Interviewer: The target is a DUF3240 family protein from Noviherbaspirillum, possibly a single domain of it: MTAPCDCLLTLVVPASIEDALLEHLAAHPEWADSLMVSHQDGMGKGAHLVTAMEKVRGRARMALVTMPMQAQQVDVLLASVRHQFPTPALSWWTVPLTAYGRSG

The starting binder is a nanobody: QVQLVESGGGLVQPGGSLRLSCAASGISLRILAMGWYRQAPGKQRELVARSLDDGSTKYADSVKGRFTISRDNDKSTVYLQMNSLKPEDTAVYYCNIFFYNYETGKFETSWGQGTQVTVSS

Folding the sequences together gives this model.
Amino acid sequence: MTAPCDCLLTLVVPASIEDALLEHLAAHPEWADSLMVSHQDGMGKGAHLVTAMEKVRGRARMALVTMPMQAQQVDVLLASVRHQFPTPALSWWTVPLTAYGRSG
Amino acid sequence: QVQLVESGGGLVQPGGSLRLSCAASGISLRILAMGWYRQAPGKQRELVARSLDDGSTKYADSVKGRFTISRDNDKSTVYLQMNSLKPEDTAVYYCNIFFYNYETGKFETSWGQGTQVTVSS
């Protein structure tokens, strides 16, 4: 029996690293075996404006990658992401889960 | 190849102290986290303490205030000082490292063989 997921981790990264980040996370199913991806324009401190269009608009395309996981593994996951993707535009949060399940 | 050498376990009376150590050796690796897990008979393996390469630490609630993790980065060694030991601390303690292996280009985990800690009168 594996320990149940007790938190929901969301990573916010520039859209430009989304595919590489997903490949990295997919190589570690012991952290999370289910990922959800959404996209948003980010502004303020968490955005890192790079292209000329981003600097004109004041917004950056961000990927939000959300995964149910065990809270005790978040720190090693984050350490690997910081090592593999050294970007100033990484932010993250966790939300505690009272329950998690899936069919199958 | 990564080798972990654990030491410091044993038998101790309640209220006593032990210090565990774990030395990691190998080439072409970057250690991102070092720590200790424990497993008592009939229970799941649980995290006891972990130290990350940025200096942050994490402890299980059951050991906070009694156990202290520290590391010597020059020797790639992690220590667990266990004070005020209780019978419920009886378990096999496993060293664990999380590292980037420059030869394989992958993040990897390695476990020690385990050292027995027994707390009893």
């Amino acid at each position: 029996m594996t320990a149940p997921c007790d938190c929901l981790l969301t990573l916010v990264v520039p859209a430009s690293i989304e595919d590489a980040l997903l490949e990295h996370l997919a190589a570690h199913p012991e952290w999370a075996d289910s990922l959800m991806v959404s996209h948003q324009d980010g502004m303020g401190k968490g955005a890192h404006l790079v292209t000329a269009m981003e600097k004109v608009r004041g917004r950056a395309r961000m990927a939000l990658v959300t995964m149910p996981m065990q809270a005790q593994q978040v720190d090693v996951l984050l350490a690997s992401v910081r090592h593999q993707f050294p970007t100033p535009a990484l932010s993250w949060w966790t939300v505690p889960l009272t329950a998690y399940g899936r069919s199958g | 190849q990564v080798q972990l050498v654990e030491s410091g376990g044993g038998l101790v009376q309640p209220g006593g102290s032990l210090r565990l150590s774990c030395a990691a050796s190998g080439i072409s690796l970057r250690i991102l986290a070092m720590g200790w897990y424990r497993q008592a008979p009939g229970k799941q393996r649980e995290l006891v303490a972990r130290s990350l390469d940025d200096g942050s630490t994490k402890y299980a609630d059951s050991v906070k205030g009694r156990f202290t993790i520290s590391r010597d980065n020059d020797k790639s060694t992690v220590y667990l000082q266990m004070n005020s030991l209780k019978p419920e601390d009886t378990a096999v303690y496993y060293c664990n490292i999380f590292f980037y292996n420059y030869e394989t280009g992958k993040f990897e985990t390695s476990w020690g063989q385990g050292t027995q800690v027994t707390v009893s009168s």

Where do they meet?

Designer: On a mostly helical surface comprising target H24, Q72, D75, V76, A79, S80 and R82 to Q84, with H28 and W31 in loops. Nanobody numbering is sequential along the chain. All structures and effects on binding here come from computed models of the complex, not from measurements.

Interviewer: What does L52->G/Y100->N/F107->R do?

Designer: Predicted binding is greatly reduced. Originally, L52 in CDR2 rests against target D75, while in CDR3, Y100 meets target H83 and F107 lies against target H24, S80, H83 and Q84. The variant cannot be placed reliably. Losing three bulky side chains probably costs too much contact, though no one mutation can be blamed.

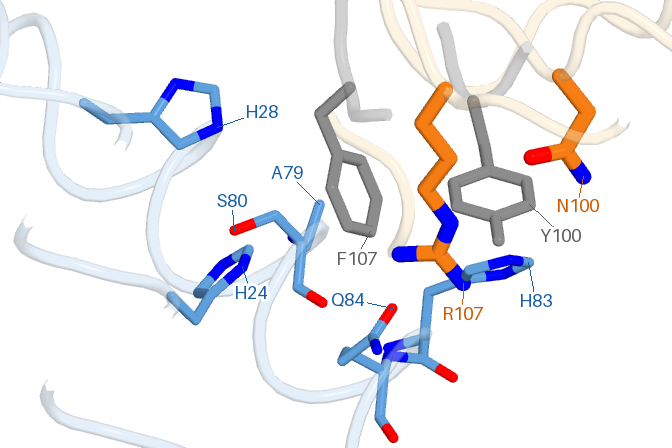
F107->R and Y100->N overlaid on the earlier pose near target H24, S80, H83 and Q84, with old side chains gray, new ones orange and target residues blue. Only one of the repeated predictions is pictured each time, with dashes for its possible hydrogen bonds; only those that persist from model to model count as bonds in the text.

Interviewer: And L32->D, in CDR1?

Designer: It is predicted to be severely damaging. Leucine covers the methyl group of target A79, and with aspartate no dependable complex emerges. A charge is probably poorly accommodated against that nonpolar spot.

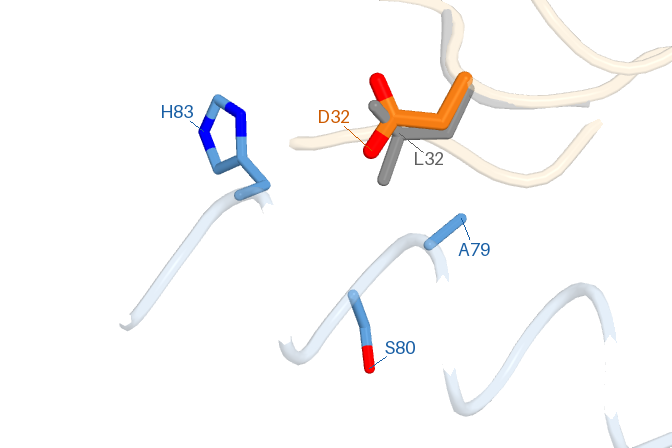
L32->D overlaid on the earlier pose beside target A79, S80 and H83.

Interviewer: How does K58->R fare?

Designer: The calculation favors it, making it the best design so far. This CDR2 lysine hydrogen-bonds to the backbone of target A71, whereas arginine lies against target Q72. Its broad, flat guanidinium group may offer a better surface while keeping the positive charge.

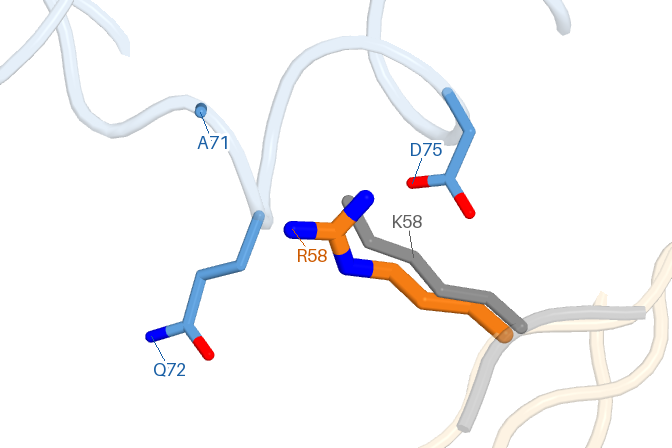
K58->R with target A71, Q72 and D75.

Interviewer: With R58 in place, what about L32->F/L52->F/F107->L?

Designer: That variant is strongly disfavored. The two leucines touch target A79, H83 and D75, and F107 spans target H24, S80, H83 and Q84. Exchanging them leaves the pose uncertain. All three positions stay hydrophobic, so shape seems to matter too, although the effects cannot be separated.

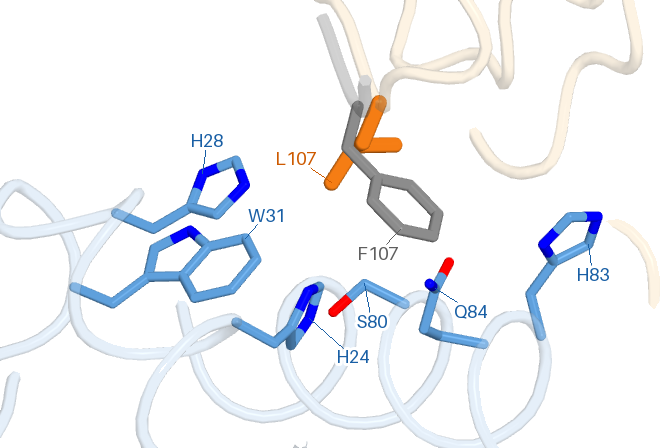
F107->L overlaid on the earlier pose among target H24, W31, S80, H83 and Q84.

Interviewer: What happens with R58->P?

Designer: Predicted binding falls sharply, and no credible arrangement remains. Proline lacks both arginine's reach toward target Q72 and its charge, and may also distort the nanobody's backbone.

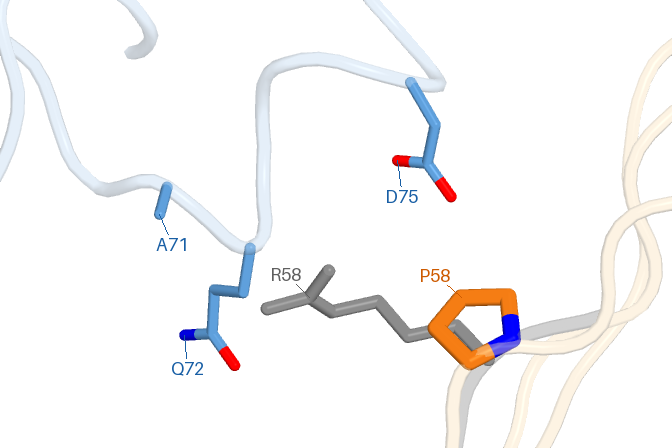
R58->P overlaid on the earlier pose near target A71, Q72 and D75.

Interviewer: And R30->H/R50->Y/L52->T?

Designer: The combination is predicted to be damaging. In CDR1, H30 makes fuller contact with target H83 than arginine does, and T52 still touches target D75. But R50, in CDR2, has a salt bridge to target D75 and a hydrogen bond to the target Q72 backbone, while tyrosine keeps only the contact with target V76.

Elsewhere, binder D53 and D54 engage target R82 and binder R58 pairs with target D75, but binder L32 leaves target A79, and binder L47 and R58 leave target Q72. The new contacts apparently fail to repay the losses.

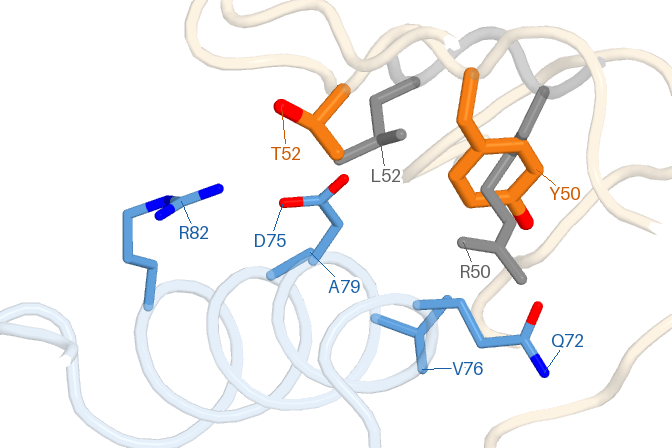
R50->Y and L52->T with target Q72, D75, V76, A79 and R82.

Interviewer: What comes of R30->T/A33->I/F107->Y?

Designer: Predicted binding is improved, and this becomes the best design so far. T30, like arginine, only grazes target H83. In CDR1, A33 has no consistent contact, but isoleucine reaches target D75, V76 and A79, plausibly filling space over the helix. Y107 keeps phenylalanine's partners, adds target W31, and hydrogen-bonds to target H83, Q84 and the backbones of S80 and Q84.

Binder D53 now touches target A79 and forms a salt bridge with target R82, as binder R58 does with target D75. Framework L47 loses target Q72, and binder R50 gives up some packing but keeps its polar bonds. This variant alone cannot apportion the credit.

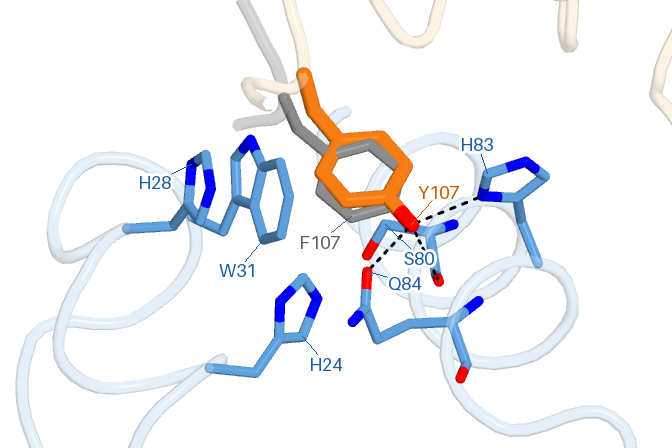
F107->Y among target H24, H28, W31, S80, H83 and Q84.

Interviewer: From that design, what does R50->Q do?

Designer: It is predicted to be highly damaging, with no trustworthy pose. Glutamine can donate hydrogen bonds, but it is shorter and neutral. The salt bridge to target D75 is therefore impossible, and the target Q72 backbone may be out of reach.

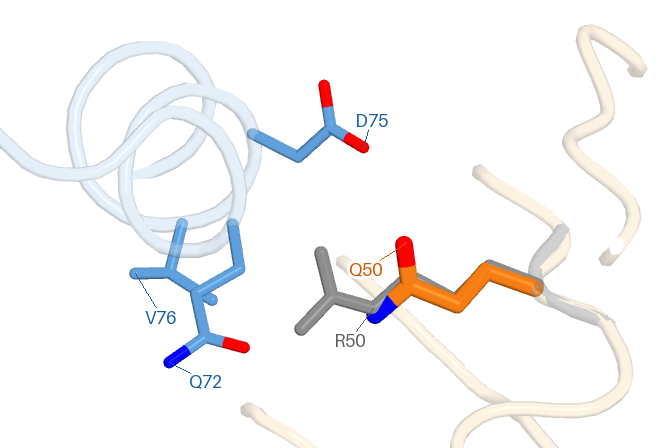
R50->Q overlaid on the earlier pose near target Q72, D75 and V76.

Interviewer: How about Y100->R?

Designer: It is predicted to be tolerated, without a gain, so Y100 stays. Arginine keeps the contact with target H83 and adds a hydrogen bond to target Q84, while binder Y107 loses its bonds to the target S80 and Q84 backbones. The changes may roughly cancel.

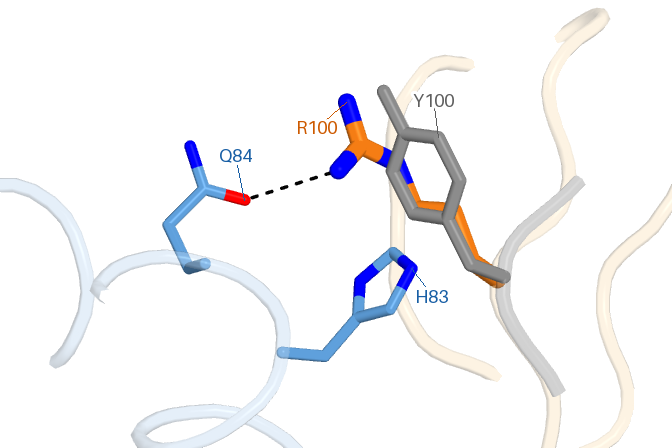
Y100->R beside target H83 and Q84.

Interviewer: And Y107->N?

Designer: The calculation disfavors it heavily. Tyrosine's broad contact with target H24, W31, S80, H83 and Q84 shrinks to a hydrogen bond with S80. Binder D54 gains contact with target R82, but that seems little compensation for the missing ring.

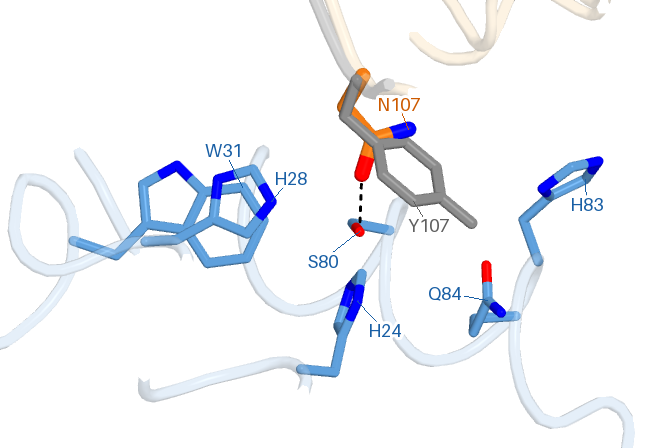
Y107->N among target H24, W31, S80, H83 and Q84.

Interviewer: What about D54->Q, in CDR2?

Designer: Predicted binding is essentially unchanged, and D54 is kept. Aspartate only brushes target R82, whereas the longer glutamine settles against it. Binder Y107 meanwhile loses its bond to the target S80 backbone. The negative charge at 54 appears dispensable.

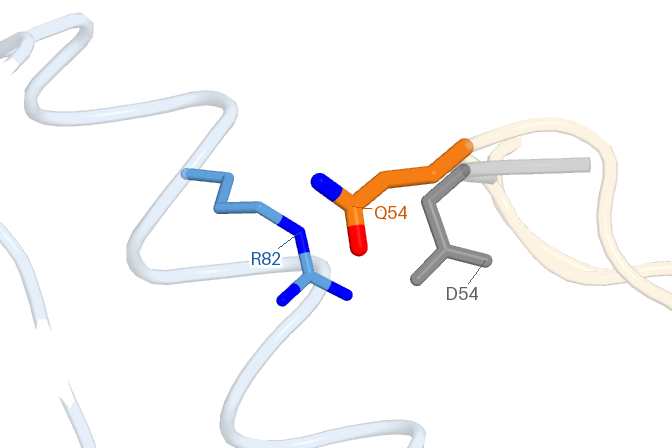
D54->Q next to target R82.

Interviewer: What does Y107->S give?

Designer: A large reduction in predicted binding. Like asparagine, serine manages only a hydrogen bond to target S80, and binder F98 in CDR3 also loses contact with target A79. A hydroxyl on so short a side chain presumably leaves most of this patch uncovered.

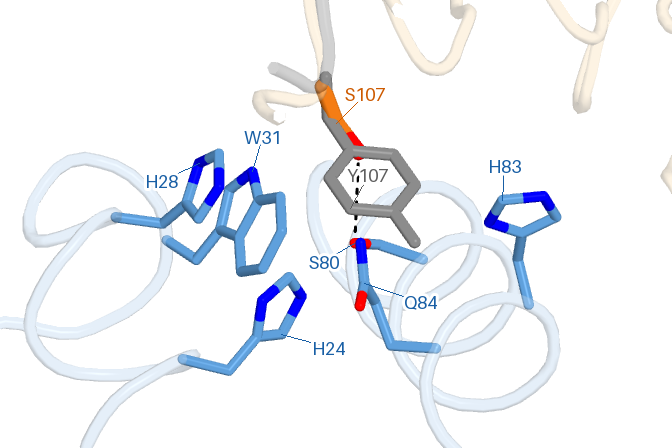
Y107->S among target H24, W31, S80, H83 and Q84.

Interviewer: And T30->Y/R50->Y/L52->Y?

Designer: This variant is strongly disfavored, and its placement is unresolved. T30 has little contact to lose, but L52 rests on target D75, and R50 bonds to both D75 and the target Q72 backbone. Losing that arginine is a likely cause, given R50->Q, though three new rings could also crowd the interface.

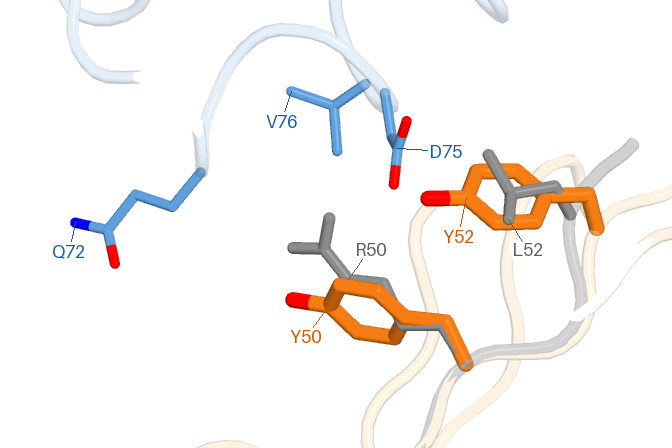
R50->Y and L52->Y overlaid on the earlier pose near target Q72, D75 and V76.

Interviewer: What happens with Y107->F?

Designer: It is predicted to be about neutral, so Y107 remains. Phenylalanine loses the hydrogen bonds but covers the same target residues plus H28, and binder D54 gains a salt bridge with target R82. The ring thus appears to matter more than the hydroxyl. That suggests the earlier three-mutation gain owes more to I33, although that mutation is never isolated.

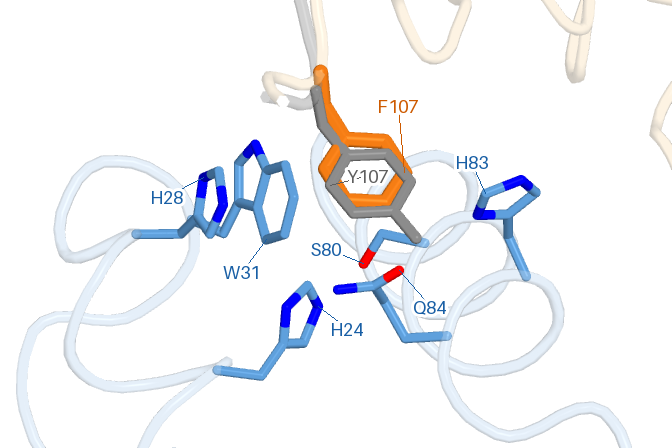
Y107->F among target H24, H28, W31, S80, H83 and Q84.

Interviewer: How does L29->G/T30->R/E103->D fare?

Designer: Predicted binding hardly changes, and the mutations are not carried forward. Positions 29 in CDR1 and 103 in CDR3 have no persistent target contact before or after, and residue 30 still only skims target H83. Binder Y107 loses its bond to the target Q84 backbone, apparently at little cost.

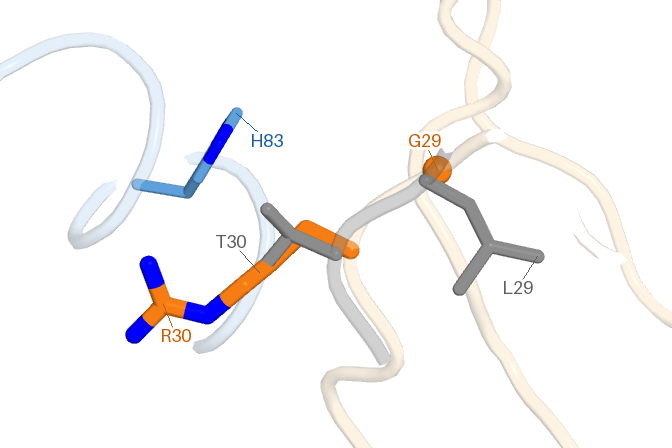
T30->R and L29->G with target H83.

Interviewer: And L32->F by itself?

Designer: It is predicted to be damaging, so leucine stays. Both side chains touch target A79 and H83, so the contacts do not explain the drop. The larger, rigid ring may simply fit less well.

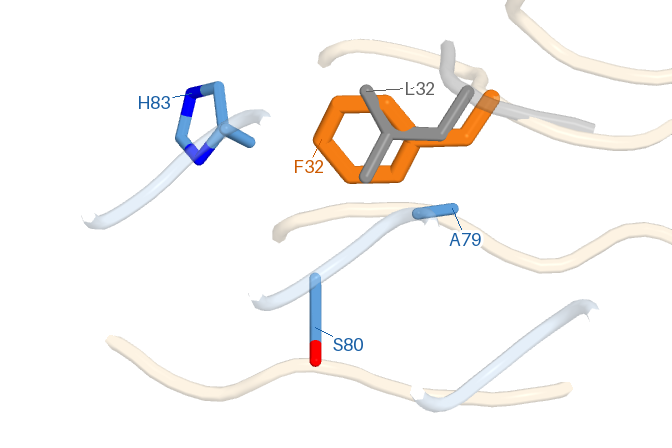
L32->F beside target A79, S80 and H83.

Interviewer: Which design comes out best overall?

Designer: The one carrying R30->T/A33->I/K58->R/F107->Y. Its predicted binding is much improved over the start, though the modelled interface is only moderately confident.

Its sequence is: QVQLVESGGGLVQPGGSLRLSCAASGISLTILIMGWYRQAPGKQRELVARSLDDGSTRYADSVKGRFTISRDNDKSTVYLQMNSLKPEDTAVYYCNIFFYNYETGKYETSWGQGTQVTVSS

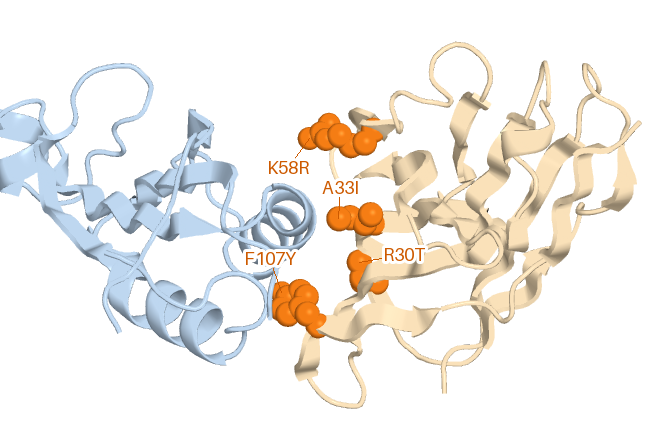
The final complex, with the target pale blue, the binder pale orange and side chains that differ from the start as orange spheres.

Interviewer: So what does this target want from a binder?

Designer: The predictions favor an aromatic ring at binder 107, either tyrosine or phenylalanine, against target H24, W31, S80, H83 and Q84. They favor arginines at binder 50 and 58 near target D75 and Q72, and leucine at 32 over target A79. Isoleucine at 33 probably helps by covering target V76 and A79. Binder F98, L52 and D53 also contribute contacts, D53 through a salt bridge to target R82, but none is varied alone.

Binder 54 and 100 accept the substitutions made there individually, and 29, 30 and 103 look permissive. The calculations argue against small polar residues at 107, losing the arginine at 50, proline at 58, and aspartate or phenylalanine at 32.